Researcher: The target is a copper chaperone from Jonquetella, or possibly one domain of it. Its sequence: MGKRVYDVPDMHCEHCKKKIAAALKAAGAGFFGCKVSLEERTVTVSKDEIDVPKVLADTGYTATLRQA

The binder is an antibody Fv, numbered sequentially along each chain. It starts as: VH: EVQLVESGGGLVQPGGSLRLSCAASGYVSSYLYNHWVRQAPGKGLEWVARVRPSSGATSYNQKFKGRFTLSVDNSKNTAYLQMNSLRAEDTAVYYCARPDGVWWGQGTLVTVSS VL: DIQMTQSPSSLSASVGDRVTITCRSSQSLYDSDFGNFLHWYQQKPGKAPKLLIYTASKLQSGVPSRFSGSGSGTDFTLTISSLQPEDFATYFCSQTFTDALTFGQGTKVEIK

Modelled complex:
Amino acid sequence: MGKRVYDVPDMHCEHCKKKIAAALKAAGAGFFGCKVSLEERTVTVSKDEIDVPKVLADTGYTATLRQA
Amino acid sequence: EVQLVESGGGLVQPGGSLRLSCAASGYVSSYLYNHWVRQAPGKGLEWVARVRPSSGATSYNQKFKGRFTLSVDNSKNTAYLQMNSLRAEDTAVYYCARPDGVWWGQGTLVTVSS
Amino acid sequence: DIQMTQSPSSLSASVGDRVTITCRSSQSLYDSDFGNFLHWYQQKPGKAPKLLIYTASKLQSGVPSRFSGSGSGTDFTLTISSLQPEDFATYFCSQTFTDALTFGQGTKVEIK
Repeated sequence: MGKRVYDVPDMHCEHCKKKIAAALKAAGAGFFGCKVSLEERTVTVSKDEIDVPKVLADTGYTATLRQA
Repeated sequence: EVQLVESGGGLVQPGGSLRLSCAASGYVSSYLYNHWVRQAPGKGLEWVARVRPSSGATSYNQKFKGRFTLSVDNSKNTAYLQMNSLRAEDTAVYYCARPDGVWWGQGTLVTVSS
Repeated sequence: DIQMTQSPSSLSASVGDRVTITCRSSQSLYDSDFGNFLHWYQQKPGKAPKLLIYTASKLQSGVPSRFSGSGSGTDFTLTISSLQPEDFATYFCSQTFTDALTFGQGTKVEIK
């Protein structure tokens, strides 16, 4: 299963991180294979079928897939 | 909190068919895999298959060689395991587990016997 | 296919004993972002498995602190620091690195 990294520049605080993490878990990204990094301003997921940009947009954040 | 309930088990003769159900009583994202795992009496846990309800995507243990088929009914928050051409060695308790073993149902017993 | 091998297959122990169970995978379960895709379950007769430890070392909510997990890559250990009467059960390791939920054969912990 391929990992995907998304940049989330609007994630500025621990509250933001917790809100994003909760939304991703509810959408199925968060069990065993979801990493939210405030320091890097990123979300990394192990499942390639999760629509991170949509989940975060519904939560109020912009997520952009990082190109390799 | 999610509760999973398996049903559809019972006594069936060799060569017969049975459809098992796994219903969730709570919110579970349709992106999370629904796994089926079985356990023969006194034996270990054997993975059968998984389905992602949102897409219908499946993966199967090759041991079952197309005898078992998964499907979903998202309107009922229910996954199904269709088992055909049953053999005595298919006798087991069948569990559903979601997403990847965090929640388990109570299991449903399938007995394949003449 | 990943194979999971537990040792021992069974053991007898007394209340208060320290118990260790090992699990070895045929390939690494480690990921630099997520840690190890290795989990431990407890199963009592007639009951479904219950998650104890996830990602090798993290304790599931509601699980007593006498349970701990360690290891990385291919070699993992479940430890019960002081065995209690309710801990007599069968224990399984499992991997979620691949599509399949592959389980070890189980370790039955019996009262001596």

Where does it sit?

Modeller: Around a target loop carrying F31 and F32. The light chain reaches K3 and the strands holding K35 and T44, while the heavy chain meets the helix end at A27 and the loop around E49. All structures and outcomes here are computed, not measured.

Researcher: Call the best design so far the template. How does light F34->T + light F37->V fare against it?

Modeller: It is predicted to fare worse. In CDR-L1, light F34 lies across target K3, G33 to K35 and T44 to S46, and light F37 touches target F32. With both rings gone, no reliable pose emerges. Smaller side chains probably cover too little surface, though the edits cannot be separated.

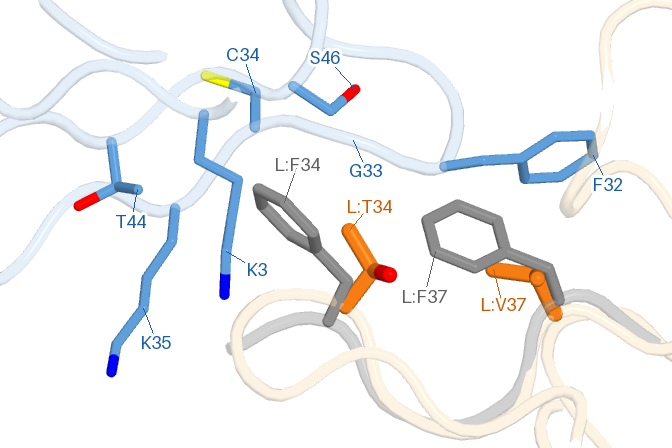
Light F34->T + light F37->V laid onto the earlier pose near target K3, F32 and K35, with old side chains gray, new ones orange and target residues blue. Each close-up shows one of several predicted models, with close polar atoms joined by dashes; the text goes by what most predictions agree on, which may be fewer bonds.

Researcher: Is light D33->T + light F34->S beneficial, detrimental or neutral?

Modeller: Detrimental, by prediction. Light D33 forms salt bridges with target K3 and K35. This variant removes that charge along with the neighbouring ring, and its placement is too uncertain to read contacts from.

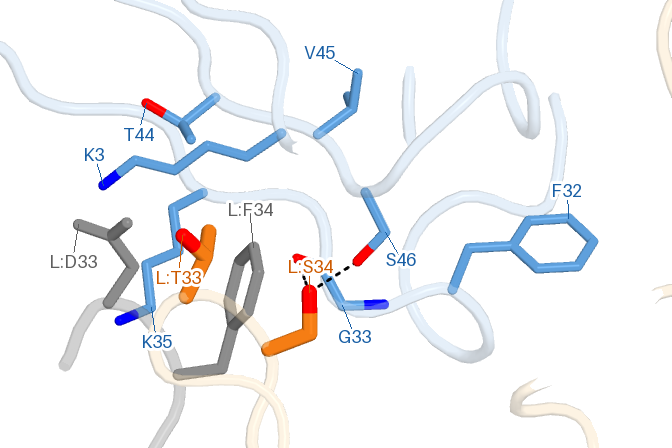
Light D33->T + light F34->S near target K3, K35 and T44.

Researcher: What would you anticipate from light S32->G?

Modeller: Essentially no change in predicted binding. This CDR-L1 serine only grazes target K3, and glycine makes no lasting contact, so little seems to be at stake. The template stays.

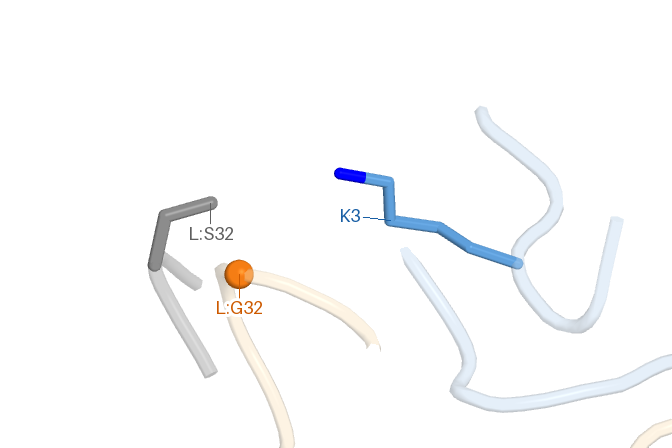
Light S32->G beside target K3.

Researcher: After heavy Y31->R + light F34->V + light T96->S, how well does it bind?

Modeller: Probably less well, the prediction says. In the template, heavy Y31 in CDR-H1 touches target I50, and light T96 in CDR-L3 has no stable contact. The variant finds no dependable pose. Losing light F34 is the common thread with the earlier declines, but it is not isolated here.

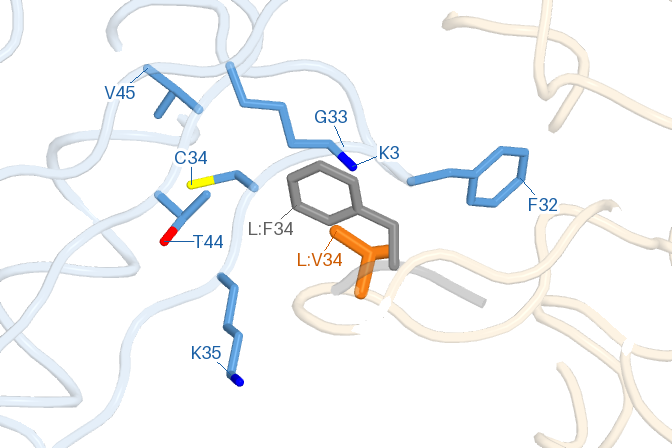
Light F34->V near target K3, G33, K35 and T44.

Researcher: How does heavy P99->A + heavy D100->Y + light F97->Y fare?

Modeller: Better in the prediction, and it becomes the template. In CDR-H3, heavy D100 touches only target F32, whereas Y100 also reaches K47 and E49. A ring plausibly suits that spot, covering hydrocarbon without bringing a negative charge near E49. Heavy A99 brushes target F32 and E49, and light Y97 picks up M1. Heavy R52 also gains a salt bridge, and heavy Y31 a hydrogen bond, to target D48. No single edit can take the credit.

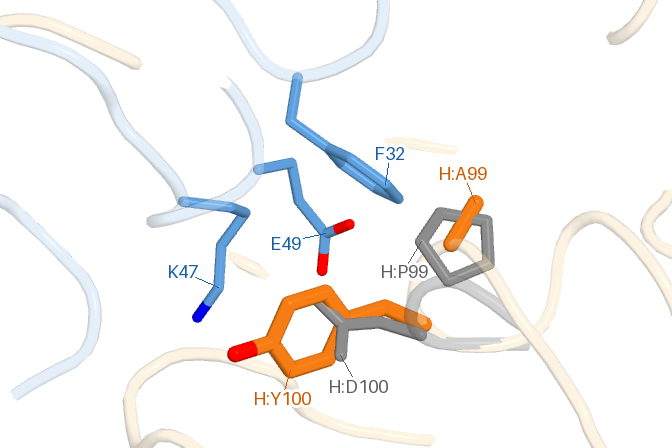
Heavy P99->A + heavy D100->Y near target F32, K47 and E49, with the old binder laid onto the new pose.

Researcher: Which label fits light F34->K?

Modeller: Strongly detrimental, as modelled. This edit alone leaves no trustworthy pose. It swaps a broad ring for a flexible, positive chain beside target K3 and K35, so lost packing and charge repulsion may both contribute.

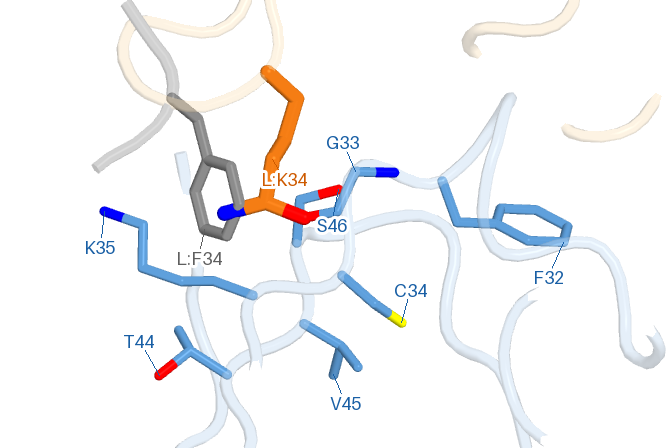
Light F34->K near target G33, K35, T44 and S46.

Researcher: What do you expect from light D33->Y?

Modeller: A predicted improvement, which is carried forward. The aspartate's salt bridges to target K3 and K35 go, as does the one from light D31 to K3. Instead, the tyrosine rests against both lysines and T44, and hydrogen-bonds to T44. Lysine has a long hydrocarbon stem, and covering it may be worth more than pairing with its exposed charge. Elsewhere, heavy A99 and W103 settle against target G28, while heavy Y31 loses D48.

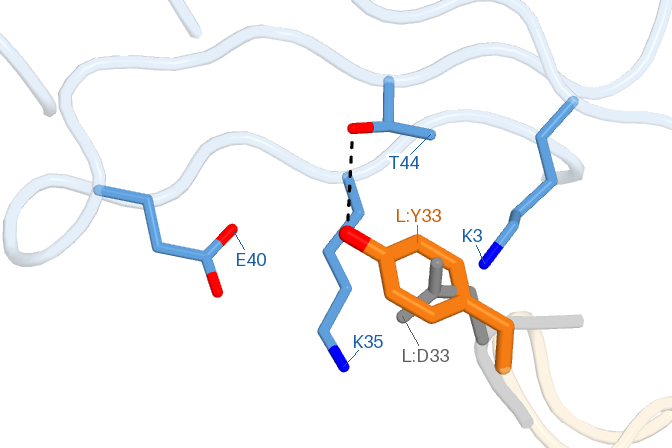
Light D33->Y among target K3, K35, E40 and T44.

Researcher: How well does it bind after heavy Y33->F + light T96->L?

Modeller: Probably less well, going by the model. Heavy F33 engages target E49 more closely than the tyrosine does, adding a backbone hydrogen bond. But light T96 by now touches target F32, and leucine trades that for a backbone hydrogen bond to K47. Light H39 also loses target F32, and heavy A99 and W103 lose G28, which may outweigh the gains.

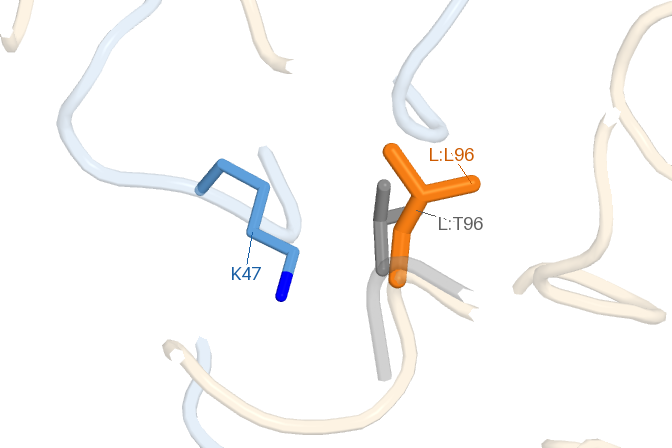
Light T96->L by target K47, with the old binder laid onto the new pose.

Researcher: How does heavy Y33->F + light Y33->H + light Y54->E fare?

Modeller: Far worse in the prediction, with no credible pose. Heavy Y33 only skims target E49, but light Y33 holds K3, K35 and T44. Light Y54, in the framework, meets target F31 and F32 and hydrogen-bonds to K25. Glutamate is probably a poor neighbour for those rings, and histidine may fall short of T44, but the blame cannot be divided.

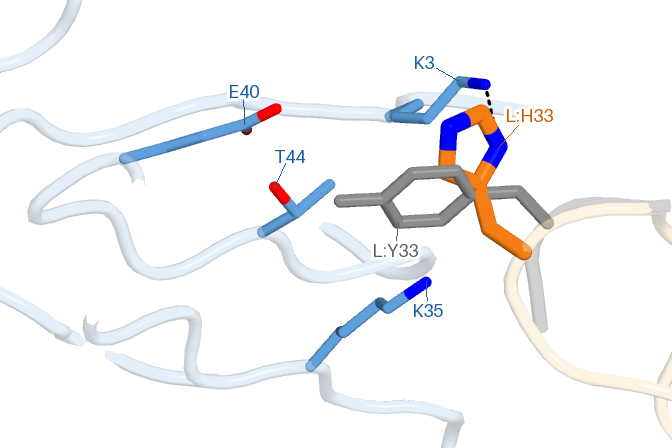
Light Y33->H near target K3, K35, E40 and T44.

Researcher: How would you label heavy S29->K + heavy V102->S?

Modeller: Detrimental, as computed. Heavy S29 just brushes target D51, and the lysine finds a salt bridge with D58. However, heavy V102 nestles against target F31 and F32, while serine scarcely reaches F31, and heavy W103 loses G28. The new charge pair apparently cannot make up for the lost nonpolar contact.

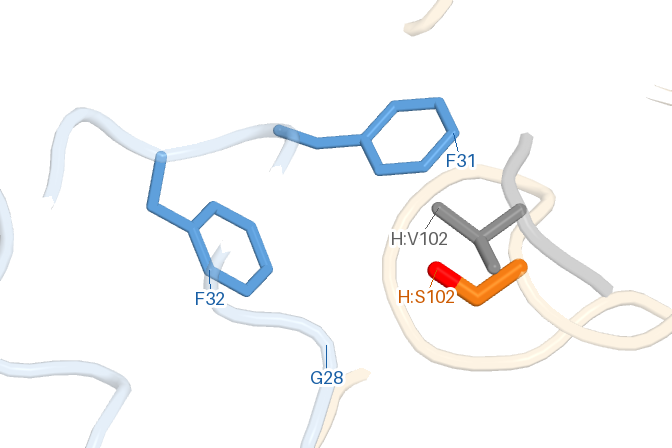
Heavy V102->S near target G28, F31 and F32.

Researcher: What would you anticipate from heavy L32->F + heavy R52->K + light T96->S?

Modeller: A decline in predicted binding. Heavy position 32 moves from target G28 to A27, F32 and E49, and heavy K52 keeps the salt bridge to D48. Light S96 gives up target F32 for a backbone hydrogen bond to K47, and heavy A99 and W103 leave G28. The larger ring may shift the fit, but any of the edits could be responsible.

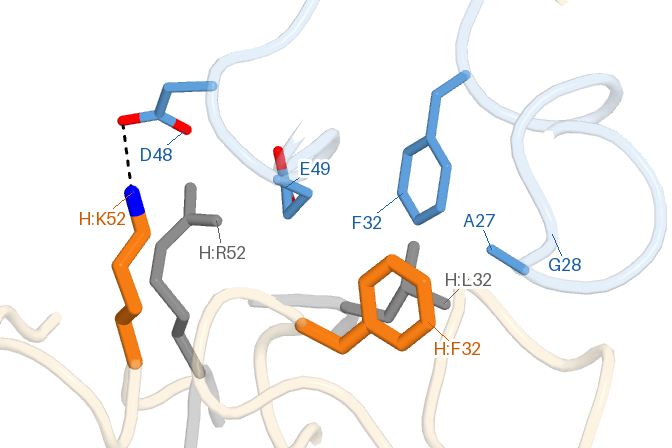
Heavy L32->F + heavy R52->K near target A27, G28, F32, D48 and E49.

Researcher: How well does it bind with only light T96->I?

Modeller: Probably less well, according to the prediction. Isoleucine keeps the threonine's contact with target F32 and adds a backbone hydrogen bond to K47, so the local contacts don't explain it. Heavy A99 and W103 again lose target G28, and light D31 loses M1, suggesting a less favorable seating overall.

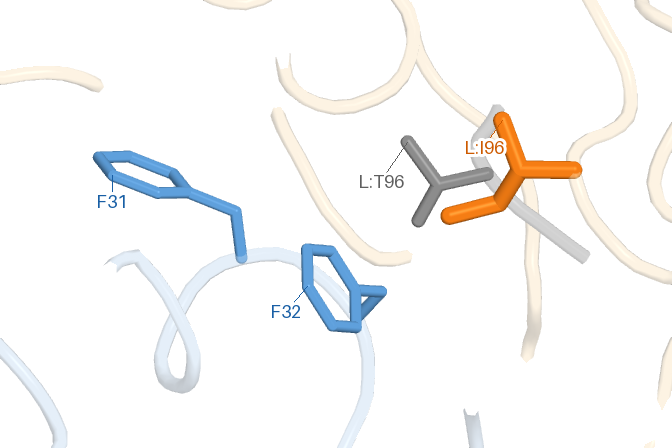
Light T96->I near target F31 and F32.

Researcher: How does heavy Y31->K + light Q60->Y fare?

Modeller: It is predicted to fare better, and both edits enter the template. Heavy Y31 lies against target E49 and D51, whereas lysine touches D48 and E49 and forms a salt bridge with D48, a natural match for this acidic loop. In CDR-L2, light Y60 makes fuller contact with target F31 than the glancing glutamine does. Either or both may help.

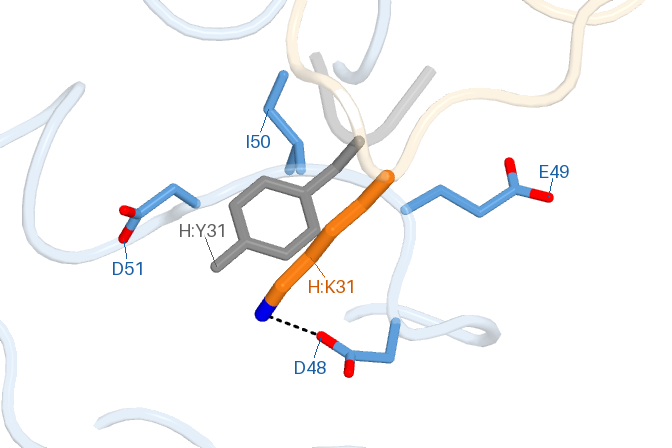
Heavy Y31->K beside target D48, E49, I50 and D51.

Researcher: Which label for heavy V102->I + light Y33->R + light Y54->N?

Modeller: Strongly detrimental in the model. Light R33 keeps target K35 and T44 and gains a salt bridge with E40, but puts its positive charge near K3. Light N54 loses target F31 and F32, making a hydrogen bond to the G30 backbone instead. Heavy I102 keeps target F31 but swaps F32 for G28, which heavy A99 and W103 lose. Repulsion and lost aromatic packing are both plausible causes.

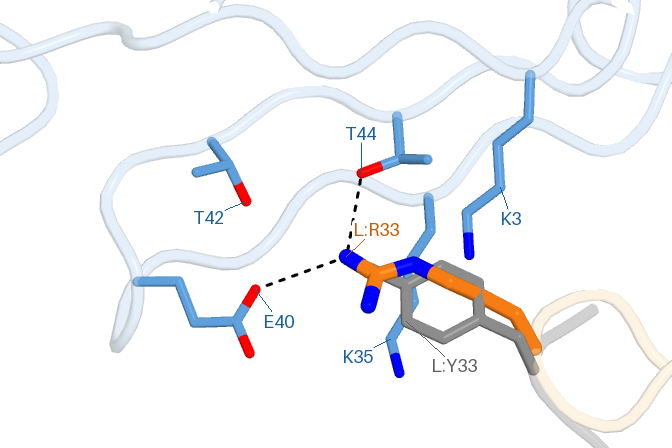
Light Y33->R among target K3, K35, E40 and T44.

Researcher: What do you expect from heavy S29->V + heavy A57->S?

Modeller: A predicted improvement, so this is the new template. Heavy S29 skims target E49 to D51, yet neither valine nor the new CDR-H2 serine has a persistent contact. The effect looks indirect: heavy Y27 now meets target A27 and D58 and hydrogen-bonds to D58, while heavy K31 lets go of E49. CDR-H1 may be sitting differently.

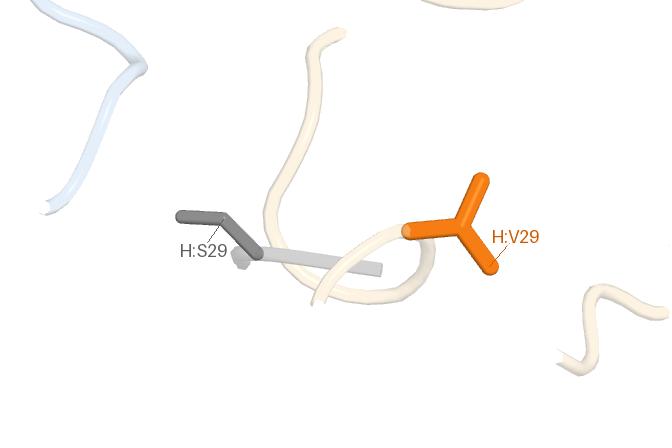
Heavy S29->V, with the old binder laid onto the new pose and no target residue close enough to draw.

Researcher: How well does it bind after heavy A99->G + heavy Y100->T?

Modeller: Much less well, by prediction. Glycine loses the alanine's contact with target G28 and only grazes F32. Threonine keeps target F32 but not the tyrosine's K47 and E49, and heavy Y27 loses D58. The smaller residues probably leave CDR-H3 underfilled, and glycine may loosen it.

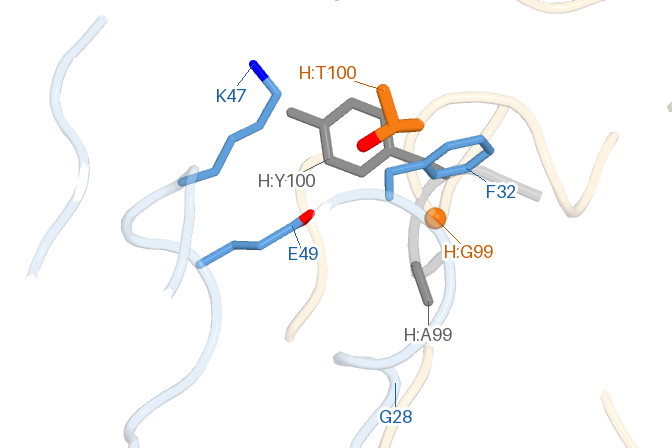
Heavy A99->G + heavy Y100->T near target G28, F32, K47 and E49.

Researcher: How does heavy V28->T + heavy Y100->K fare?

Modeller: Far worse, as modelled. Heavy K100 keeps target F32 and forms a salt bridge with E49, but loses K47. Heavy T28 drops the valine's contact with target A27, and heavy Y27 leaves both A27 and D58. Charge pairing seems a poor substitute for the ring, although the CDR-H1 edit could matter as much.

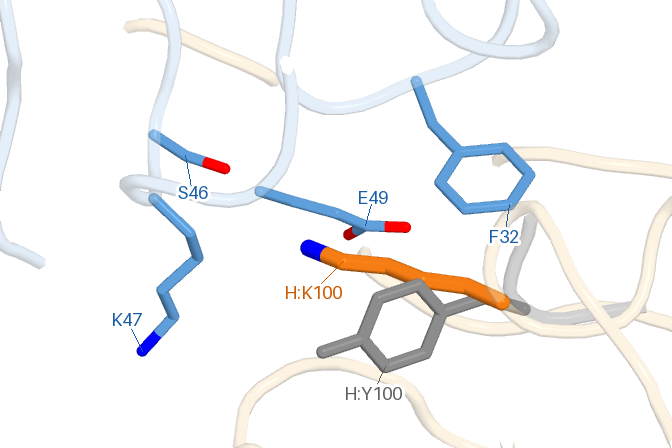
Heavy Y100->K near target F32, S46, K47 and E49.

Researcher: How would you label light F34->L?

Modeller: Strongly detrimental, the prediction says. Leucine keeps target K3, G33, C34 and S46 and touches K35, but misses M1, T44 and V45. Heavy Y27 loses target D58, and a restored salt bridge from light D31 to K3 does not compensate. Being hydrophobic is evidently not enough; the flat ring's reach seems to matter.

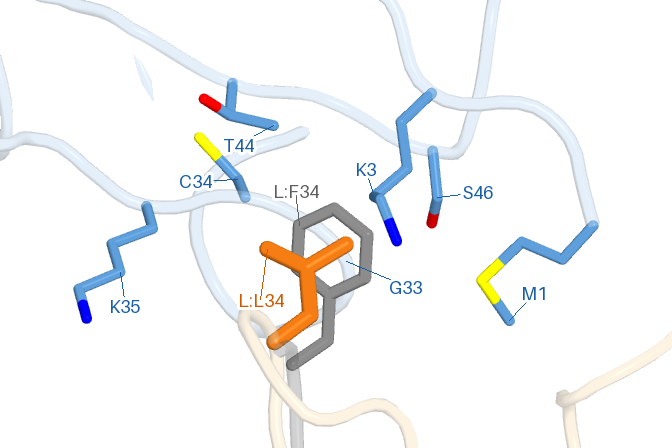
Light F34->L near target M1, K3, G33, K35 and T44.

Researcher: Which design is best overall?

Modeller: The template carrying heavy S29->V + Y31->K + A57->S + P99->A + D100->Y and light D33->Y + Q60->Y + F97->Y. It is predicted to bind far better than the start, with moderate confidence in the interface. Its sequence: VH: EVQLVESGGGLVQPGGSLRLSCAASGYVVSKLYNHWVRQAPGKGLEWVARVRPSSGSTSYNQKFKGRFTLSVDNSKNTAYLQMNSLRAEDTAVYYCARAYGVWWGQGTLVTVSS VL: DIQMTQSPSSLSASVGDRVTITCRSSQSLYDSYFGNFLHWYQQKPGKAPKLLIYTASKLYSGVPSRFSGSGSGTDFTLTISSLQPEDFATYFCSQTYTDALTFGQGTKVEIK

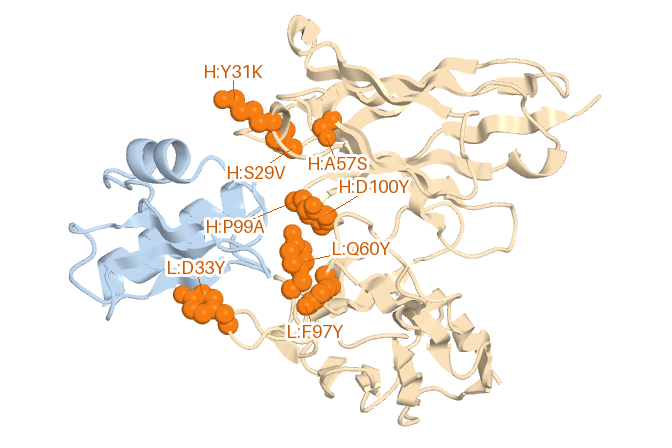
The final complex, with the target pale blue, the binder pale orange and side chains that differ from the start as orange spheres.

Researcher: What does this target want from a binder?

Modeller: The predictions favor aromatic coverage. The clearest cases are phenylalanine at light 34 and tyrosine at light 33, spread over the target's K3 and T44 region. With less certainty, since these positions change in combination, they favor tyrosine at heavy 100 across target F32, K47 and E49, and light Y54, light Y60 and heavy V102 around F31. Heavy Y27, V28, A99 and W103 cover the helix end at A27 and G28. Positive charge suits target D48, as at heavy 52 and perhaps heavy 31, and light 96 does best as threonine.

They disfavor shrinking the central rings, placing positive side chains near target K3 and K35, and giving up close packing to gain a salt bridge.